# Fitting an antibody to a helical face of FlgK

This site on the bacterial flagellar hook-associated protein FlgK posed a mixed chemical problem. Its helices placed greasy side chains beside charged ones, so an antibody Fv had to cover nonpolar surface while leaving polar groups with water or a partner. All structures here were modeled, and every effect on binding is a prediction drawn from them.

Target sequence: MISSVNSTVSALQAYKTQMAVTSNNVANVNTEGFKKSKASLKEGNNGEVQVDVNRVNTPGHRYQELEDDKLVTKETSNVDLAEEFPQMMTTQHAYEANMKVLQAHDQILGTTLDILG

Starting Fv: VH: DVQLVESGGGLVQPGGSRKLSCAASGFTFDDYPMHWVRQAPEMGLEWVAYISLLGLRKYYGDTVKGRFTISRDNPKNTLFLQMTSLRSEDTAMYYCARQYDHVPGVPGGFDYWGQGTSVTVSS VL: NIMLTQSPSSLAVSAGERVTMSCKSTQSLYYSNYGRNFLAWYQQKPGQSPKLLIYWASTRASGVPDRFTGSGSGTDFTLTINSVQPEDLAVYYCHQLYYLFTFGGGTKLEIK

Predicted structure:
Amino acid sequence: MISSVNSTVSALQAYKTQMAVTSNNVANVNTEGFKKSKASLKEGNNGEVQVDVNRVNTPGHRYQELEDDKLVTKETSNVDLAEEFPQMMTTQHAYEANMKVLQAHDQILGTTLDILG
Amino acid sequence: DVQLVESGGGLVQPGGSRKLSCAASGFTFDDYPMHWVRQAPEMGLEWVAYISLLGLRKYYGDTVKGRFTISRDNPKNTLFLQMTSLRSEDTAMYYCARQYDHVPGVPGGFDYWGQGTSVTVSS
Amino acid sequence: NIMLTQSPSSLAVSAGERVTMSCKSTQSLYYSNYGRNFLAWYQQKPGQSPKLLIYWASTRASGVPDRFTGSGSGTDFTLTINSVQPEDLAVYYCHQLYYLFTFGGGTKLEIK
Repeated sequence: MISSVNSTVSALQAYKTQMAVTSNNVANVNTEGFKKSKASLKEGNNGEVQVDVNRVNTPGHRYQELEDDKLVTKETSNVDLAEEFPQMMTTQHAYEANMKVLQAHDQILGTTLDILG
Repeated sequence: DVQLVESGGGLVQPGGSRKLSCAASGFTFDDYPMHWVRQAPEMGLEWVAYISLLGLRKYYGDTVKGRFTISRDNPKNTLFLQMTSLRSEDTAMYYCARQYDHVPGVPGGFDYWGQGTSVTVSS
Repeated sequence: NIMLTQSPSSLAVSAGERVTMSCKSTQSLYYSNYGRNFLAWYQQKPGQSPKLLIYWASTRASGVPDRFTGSGSGTDFTLTINSVQPEDLAVYYCHQLYYLFTFGGGTKLEIK
């Protein structure tokens, strides 16, 4: 799993982005018409971890509401908090496990990495 | 042998504060998420708080949110629960519990529990 | 929030009998990415801390006797004790770990 400091640092940055995407989804659970995003990891050209953030266009729940005596179609957010939480738990665990590896590596080399959140 | 030992309970007046401790031994403490769970006399279990491996993520039950703070000191293998603005309904046995993740980050359950420390909130 | 409803709240049986108790969730506990239900069962004997029996709805924890069986998926879960022993006197709790970590109200098992 750990081959170099660079690979671990890029993985941490990717997990941090994944957690930020999940936090943004949660913050918009009640935002009309909001479409959640998903952060996917992939291997880069030099073995680094890259993050690809894509919008998920699955429809929310659609409903009609009277506004100014006209029926207007509205749509809930497509965020499901119960689905976001298990994803957050997995990502959080991976982030902190890799942070522990960097902290142990830093203690051996006598340097401090400025990536702790 | 995995062991979790709570301490710091006792009698406290309403509105008071109390800090509980849980000493862990027999396992690599910072490899596990940790929890506090409480049980009022003659009642069921109530989940109180969660803390991630390094303490970077914390969650609380609705009844304690804003009043209780979970923390951990990984070098000292110790989990804490800082309680403030205590109410009579906070009277309970408080357990610390280790989360078992057979697959890392995929929760299984709480596989080890301490014996608990009693908190009584009374005038 | 996910609520768990356990039934019955209590029951009494003779040693050797088969016991079944129910846990129902207001939301599905099945997480498709791992193919697991995030539900656990605990036993709490009088004066003791809870003990993990079953995790992922049907996986028996280490050291738990074969008479304890967990089943179910989604919103409906069952704990079965195939041949109740006198030492099984306890309250049994279900627990979800899908969204936060809430417990059911418990089922008290007594042995006549």

Residues were numbered sequentially along each chain, without an antibody numbering scheme. Initially, the CDR-H2 loop surrounded target Glu96, heavy-chain Asp30 and Asp31 formed salt bridges with target Lys100, and the light chain covered target Leu81, Ala82, Phe85 and Pro86. Each mutant was built on and compared with the working design, the best so far.

## The heavy-chain loops and the light-chain edge

Following heavy-chain p.Arg57Lys/p.Gln99Ser/p.His102Glu, the complex showed essentially unchanged predicted binding. In CDR-H2, Lys57 still lay against target Gln92 but lacked arginine's hydrogen bond to it and contact with Met88. The CDR-H3 positions hardly engaged the target before or after. The working design stood.

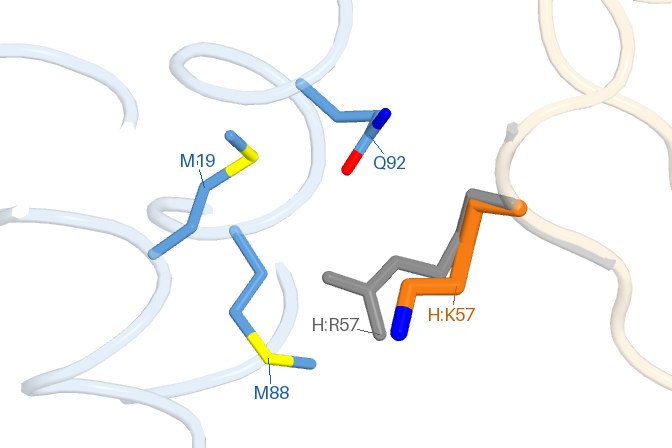
Heavy-chain p.Arg57Lys near target Met88 and Gln92, with the old side chain gray, the new one orange and target residues blue. Each close-up shows one of several predicted models, with close polar atoms joined by dashes; the text goes by what most predictions agree on, which may be fewer bonds.

Predicted binding strength for light-chain p.Tyr98Thr was higher than for the working design. This CDR-L3 tyrosine had covered target Ala82 and Pro86, whereas threonine touched only Ala82. However, light-chain Phe38 now reached target Pro86, light-chain Tyr31 met target Glu83, and heavy-chain Arg57 hydrogen-bonded to target Ser23, although heavy-chain Asp30 lost some contact with target Lys100. A smaller residue may have let its neighbors settle closer. Thr98 was carried forward.

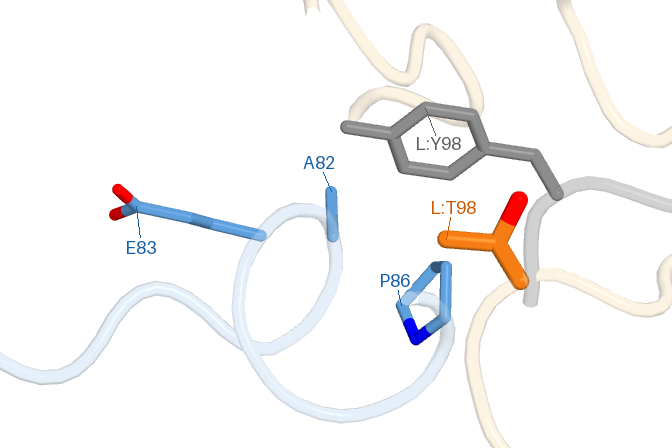
Light-chain p.Tyr98Thr near target Ala82, Glu83 and Pro86.

Incorporating light-chain p.Tyr31Asp was predicted to reduce affinity sharply. The CDR-L1 tyrosine had rested on target Glu83 and Pro86, and the mutant could not be placed reliably. Aspartate plausibly removed nonpolar cover while bringing a negative charge beside Glu83. It was discarded.

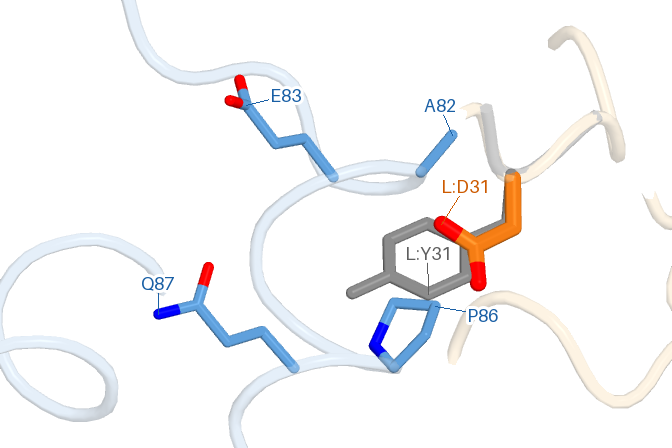
Light-chain p.Tyr31Asp, laid onto the earlier design's pose, near target Glu83 and Pro86.

## Around target Glu96, His93 and Gln92

Following heavy-chain p.Ser52His/p.Val106Gln with light-chain p.Tyr34His, the complex showed severely impaired predicted binding. Ser52 had hydrogen-bonded to target Glu96, while the other two residues only grazed target Thr90. No dependable pose emerged. Histidine may have crowded the glutamate, but its effect was not isolated, and none of the substitutions was kept.

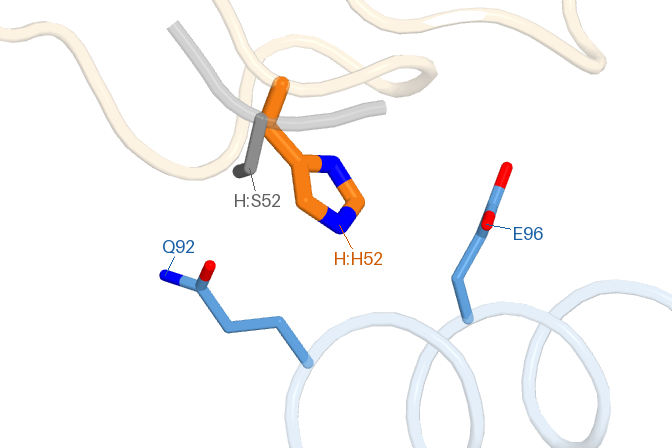
Heavy-chain p.Ser52His near target Gln92 and Glu96.

Modeled binding strength for heavy-chain p.Leu53Gln/p.Leu56Ile/p.Val106Leu was far lower than for the working design. Gln53 kept the backbone hydrogen bond to target Glu96 but exchanged leucine's packing against His93 and Glu96 for a hydrogen bond to His93. Ile56 still met target Tyr95 and Glu96, and Leu106 remained peripheral. Lost nonpolar cover at position 53 was a plausible, unproven cause. The mutant was dropped.

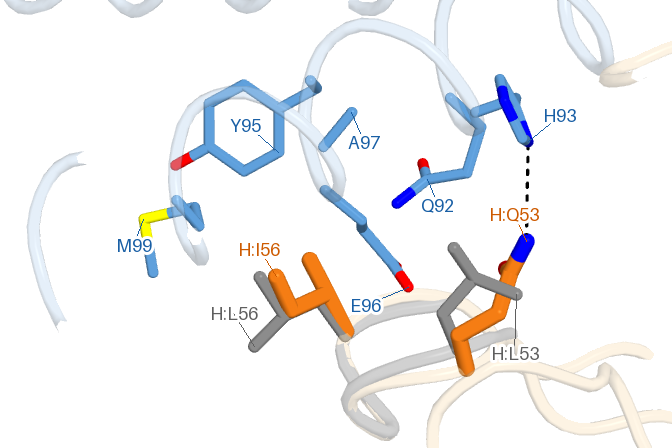
Heavy-chain p.Leu53Gln/p.Leu56Ile near target His93, Tyr95 and Glu96.

Incorporating heavy-chain p.Ser52Asn with light-chain p.Tyr31Ser/p.Phe101Leu was predicted to reduce affinity greatly. Ser52 had bonded to target Glu96, Tyr31 had covered target Glu83 and Pro86, and Phe101 had met target Phe85. With all three sites altered and no trustworthy pose, the loss could not be apportioned. The working design remained.

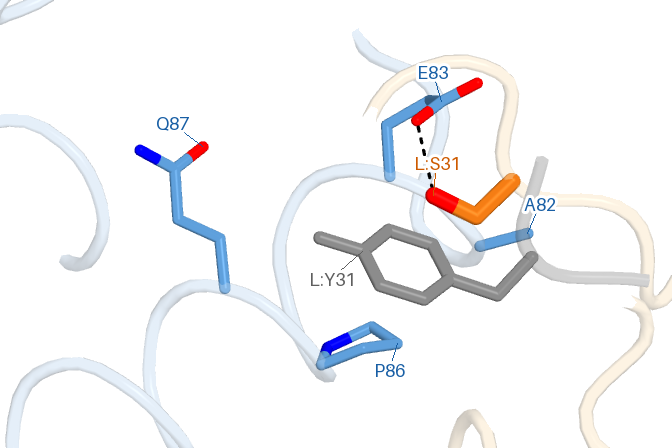
Light-chain p.Tyr31Ser near target Glu83 and Pro86.

Following heavy-chain p.Asp101Glu, predicted binding was about the same. The longer CDR-H3 side chain hydrogen-bonded to target His93, and the backbone of light-chain Ser32 bonded to target Glu83. Meanwhile, heavy-chain Leu54 and Arg57 lost their respective contacts with target Met99 and Ser23. Gains and losses may have canceled, and Asp101 stayed.

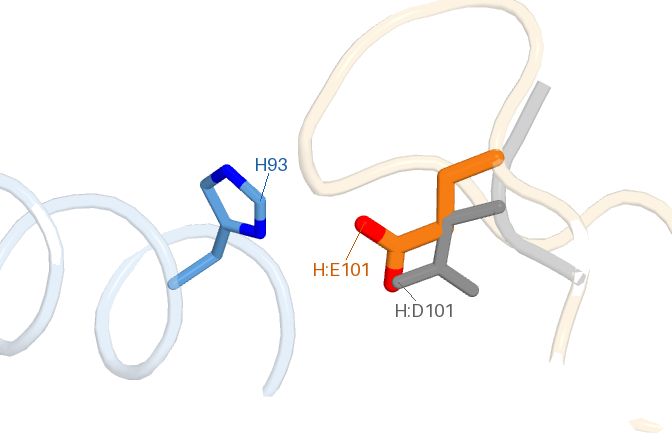
Heavy-chain p.Asp101Glu near target His93.

Computed binding strength for heavy-chain p.Arg57Trp with light-chain p.Tyr31Val/p.Phe101Tyr was higher than for the working design. Tryptophan gave up arginine's hydrogen bonds to target Ser23 and Gln92 but spread across Met19, Gln92, Tyr95 and Glu96. The backbones of heavy-chain Gly55 and Leu56 gained bonds to target Glu96, and heavy-chain Tyr59 reached target Met89, while heavy-chain Leu54 left target Met99. Val31 and Tyr101 kept their predecessors' partners. The broad indole ring may have seated CDR-H2 better, although no mutant tested it alone. All three substitutions were carried forward.

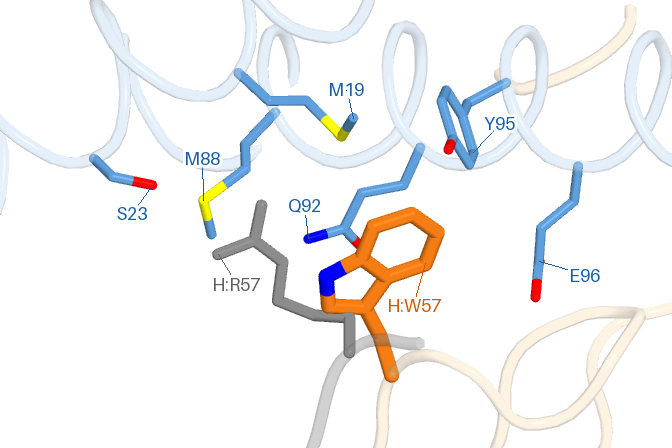
Heavy-chain p.Arg57Trp near target Met19, Gln92, Tyr95 and Glu96.

## The Phe85 patch and the flanks of the site

Incorporating light-chain p.Tyr101Ile was not expected to alter affinity appreciably. Both this position and neighboring Leu100 lost contact with target Phe85, while light-chain Tyr34 settled against target Thr90, perhaps compensating. A ring at 101 thus seemed dispensable in this background, though tyrosine was retained.

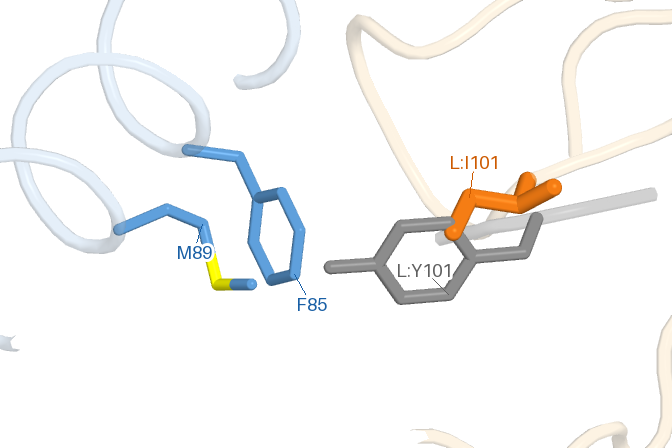
Light-chain p.Tyr101Ile near target Phe85 and Met89.

Following heavy-chain p.Leu54Ile, the modeled complex showed practically unchanged binding. Both isomers lay against target Glu96 and Lys100 and offered Glu96 a backbone hydrogen bond, so the different branching apparently mattered little. Leu54 stayed.

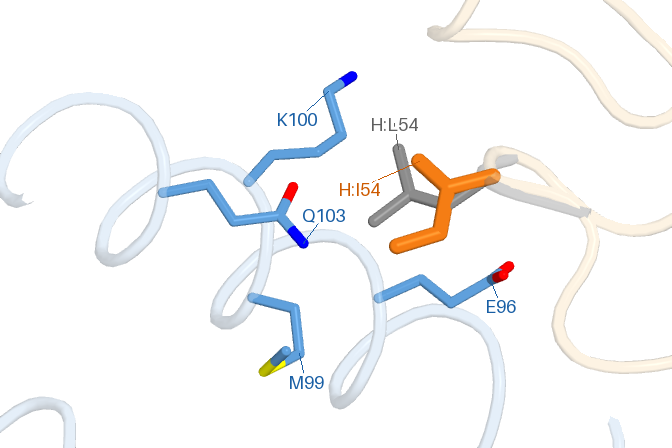
Heavy-chain p.Leu54Ile near target Glu96 and Lys100.

Predicted binding strength for light-chain p.Leu100Trp exceeded that of the working design. Both CDR-L3 residues contacted target Phe85, so no new partner explained the gain. A large, flat indole may have covered the phenyl ring more fully than leucine could. Trp100 was carried forward.

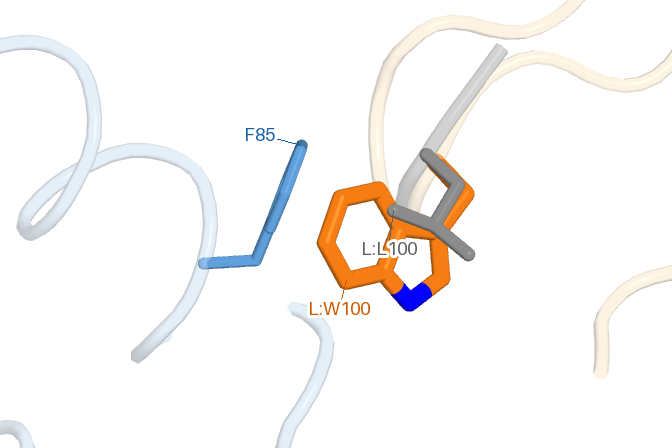
Light-chain p.Leu100Trp near target Phe85.

Incorporating light-chain p.Tyr34Glu left computed affinity about level. In the working design, this CDR-L1 tyrosine now lay on target Pro86 and Gln87 and hydrogen-bonded to Thr90 and the Pro86 backbone. Glutamate made no lasting contact, and light-chain Val31 lost target Glu83. The contacts did not explain why these losses cost so little. Tyr34 was retained.

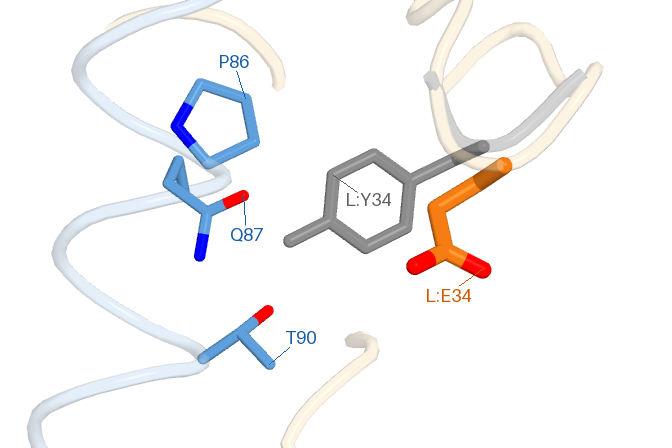
Light-chain p.Tyr34Glu near target Pro86, Gln87 and Thr90.

Following heavy-chain p.Tyr50Phe/p.Leu54Arg with light-chain p.Phe38Leu, the complex showed impaired predicted binding. Phe50 still met target Met89. Arg54 held target Glu96 and bonded to Gln103 but no longer covered Lys100, which also lost its backbone bond with heavy-chain Asp30. Light-chain Leu38, Val31 and Tyr34 lost target Pro86, Glu83 and Gln87, respectively, although heavy-chain Leu56 gained target Met99. Positive charge beside Lys100 or looser light-chain packing could have been responsible. The mutant was discarded.

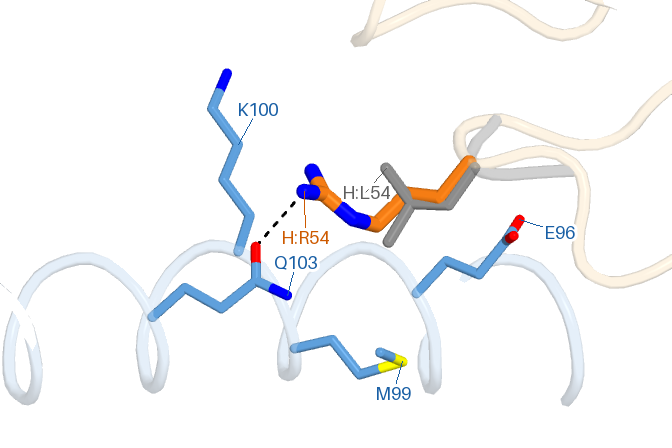
Heavy-chain p.Leu54Arg near target Glu96, Lys100 and Gln103.

Modeled binding strength for light-chain p.Leu97Gln seemed level with the working design. Either CDR-L3 residue only brushed target Phe85, which probably explained the tolerance for a polar group. Leu97 stayed.

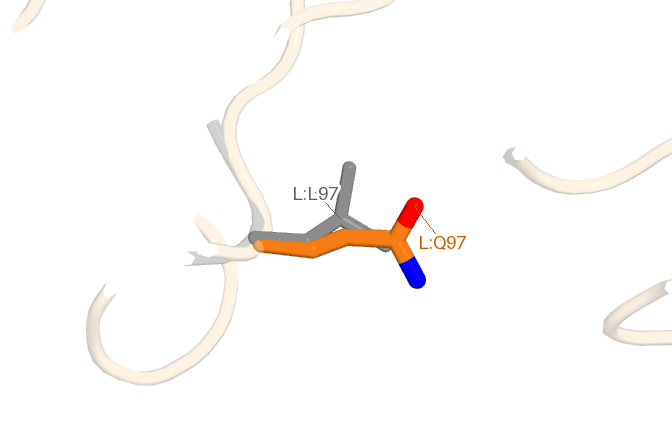
Light-chain p.Leu97Gln, with no target residue close enough to be drawn.

## Along CDR-H2

Incorporating heavy-chain p.Tyr50Leu made little difference to predicted affinity. Tyrosine had pressed against target Met89, whereas leucine scarcely reached it, suggesting that this contact contributed little. Tyr50 was retained.

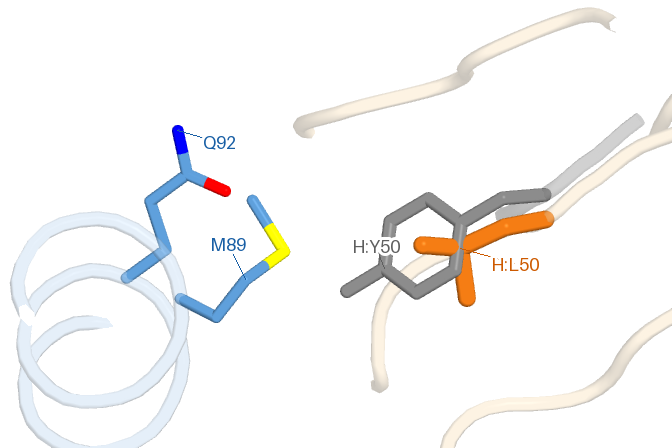
Heavy-chain p.Tyr50Leu near target Met89 and Gln92.

Following heavy-chain p.Leu54Pro/p.Gly55Thr/p.Tyr59Ser, predicted binding was severely impaired, with no reliable pose. The backbones at 54 and 55 had bonded to target Glu96, while Tyr59 had touched target Met89 and bonded to Gln92. Proline lacks an amide hydrogen to donate, threonine disfavors turns open to glycine, and serine lacks tyrosine's reach. Any of these might have contributed, and none was kept.

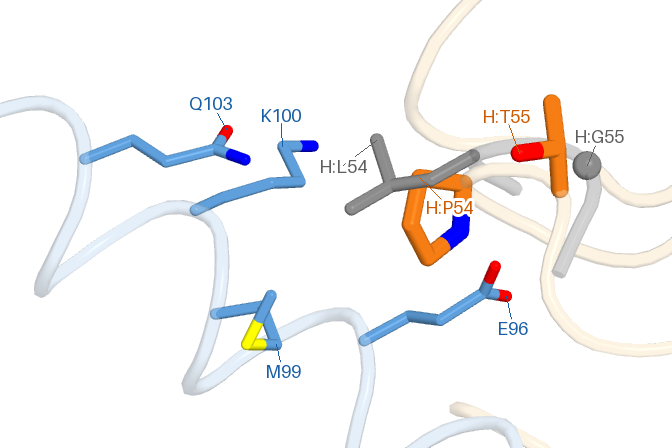
Heavy-chain p.Leu54Pro/p.Gly55Thr, laid onto the earlier design's pose, near target Glu96 and Lys100.

Computed binding strength for heavy-chain p.Leu56Ser/p.Trp57Asp with light-chain p.Ser32Lys was lower than for the working design. Ser56 traded packing on target Tyr95 and Glu96 for hydrogen bonds to Gln92 and Glu96, and Asp57 touched only target Gln92. Heavy-chain Gly55 and Tyr59 lost their hydrogen bonds. Lys32 kept its backbone bond to target Glu83 but replaced serine's side-chain bond with packing, and light-chain Asn33 bonded to target Gln87. The new polar contacts apparently could not repay the losses, and the mutant was dropped.

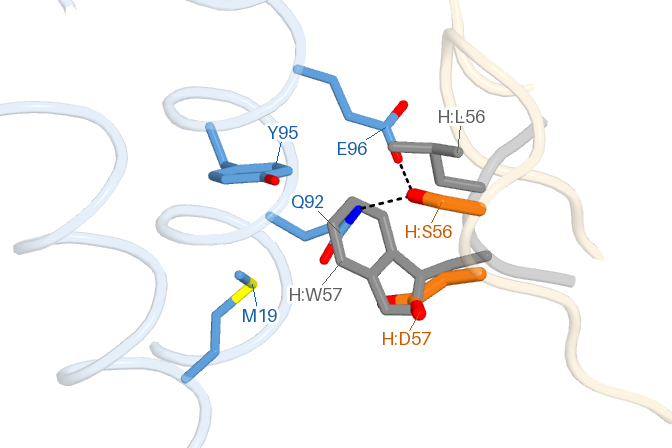
Heavy-chain p.Leu56Ser/p.Trp57Asp near target Met19, Gln92, Tyr95 and Glu96.

## The whole interface

The best design combined heavy-chain p.Arg57Trp with light-chain p.Tyr31Val/p.Tyr98Thr/p.Leu100Trp/p.Phe101Tyr, and its predicted binding was far better than that of the starting Fv.

Final sequence: VH: DVQLVESGGGLVQPGGSRKLSCAASGFTFDDYPMHWVRQAPEMGLEWVAYISLLGLWKYYGDTVKGRFTISRDNPKNTLFLQMTSLRSEDTAMYYCARQYDHVPGVPGGFDYWGQGTSVTVSS VL: NIMLTQSPSSLAVSAGERVTMSCKSTQSLYVSNYGRNFLAWYQQKPGQSPKLLIYWASTRASGVPDRFTGSGSGTDFTLTINSVQPEDLAVYYCHQLTYWYTFGGGTKLEIK

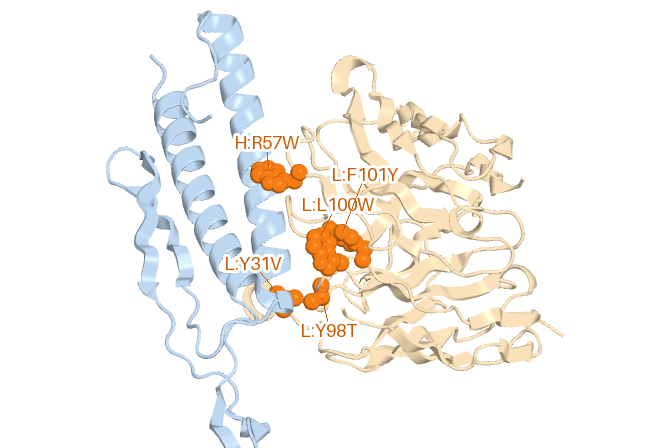
The final complex, with the target pale blue, the binder pale orange and side chains that differ from the start as orange spheres.

The predictions favored a CDR-H2 loop that cradled target Glu96 with hydrogen bonds and surrounded it with nonpolar side chains. On the heavy chain, that meant a small hydroxyl at 52, aliphatic residues at 53, 54 and 56, glycine at 55 and aromatics at 57 and 59, preferences mostly inferred from combined substitutions. Heavy-chain Asp30 and Asp31 paired with target Lys100 but were never varied.

On the light chain, single substitutions supported tryptophan at 100 against target Phe85 and compact threonine at 98 beside target Ala82. Position 31 appeared to suit a residue able to cover target Pro86, such as tyrosine or valine. Light-chain 34, 97 and 101 and heavy-chain 50 and 101 each tolerated a replacement.

The predictions argued against aspartate at light-chain 31, beside target Glu83. More tentatively, they disfavored enlarging heavy-chain Ser52, restricting the CDR-H2 backbone, or trading that loop's nonpolar cover for polar side chains, even ones that formed new hydrogen bonds.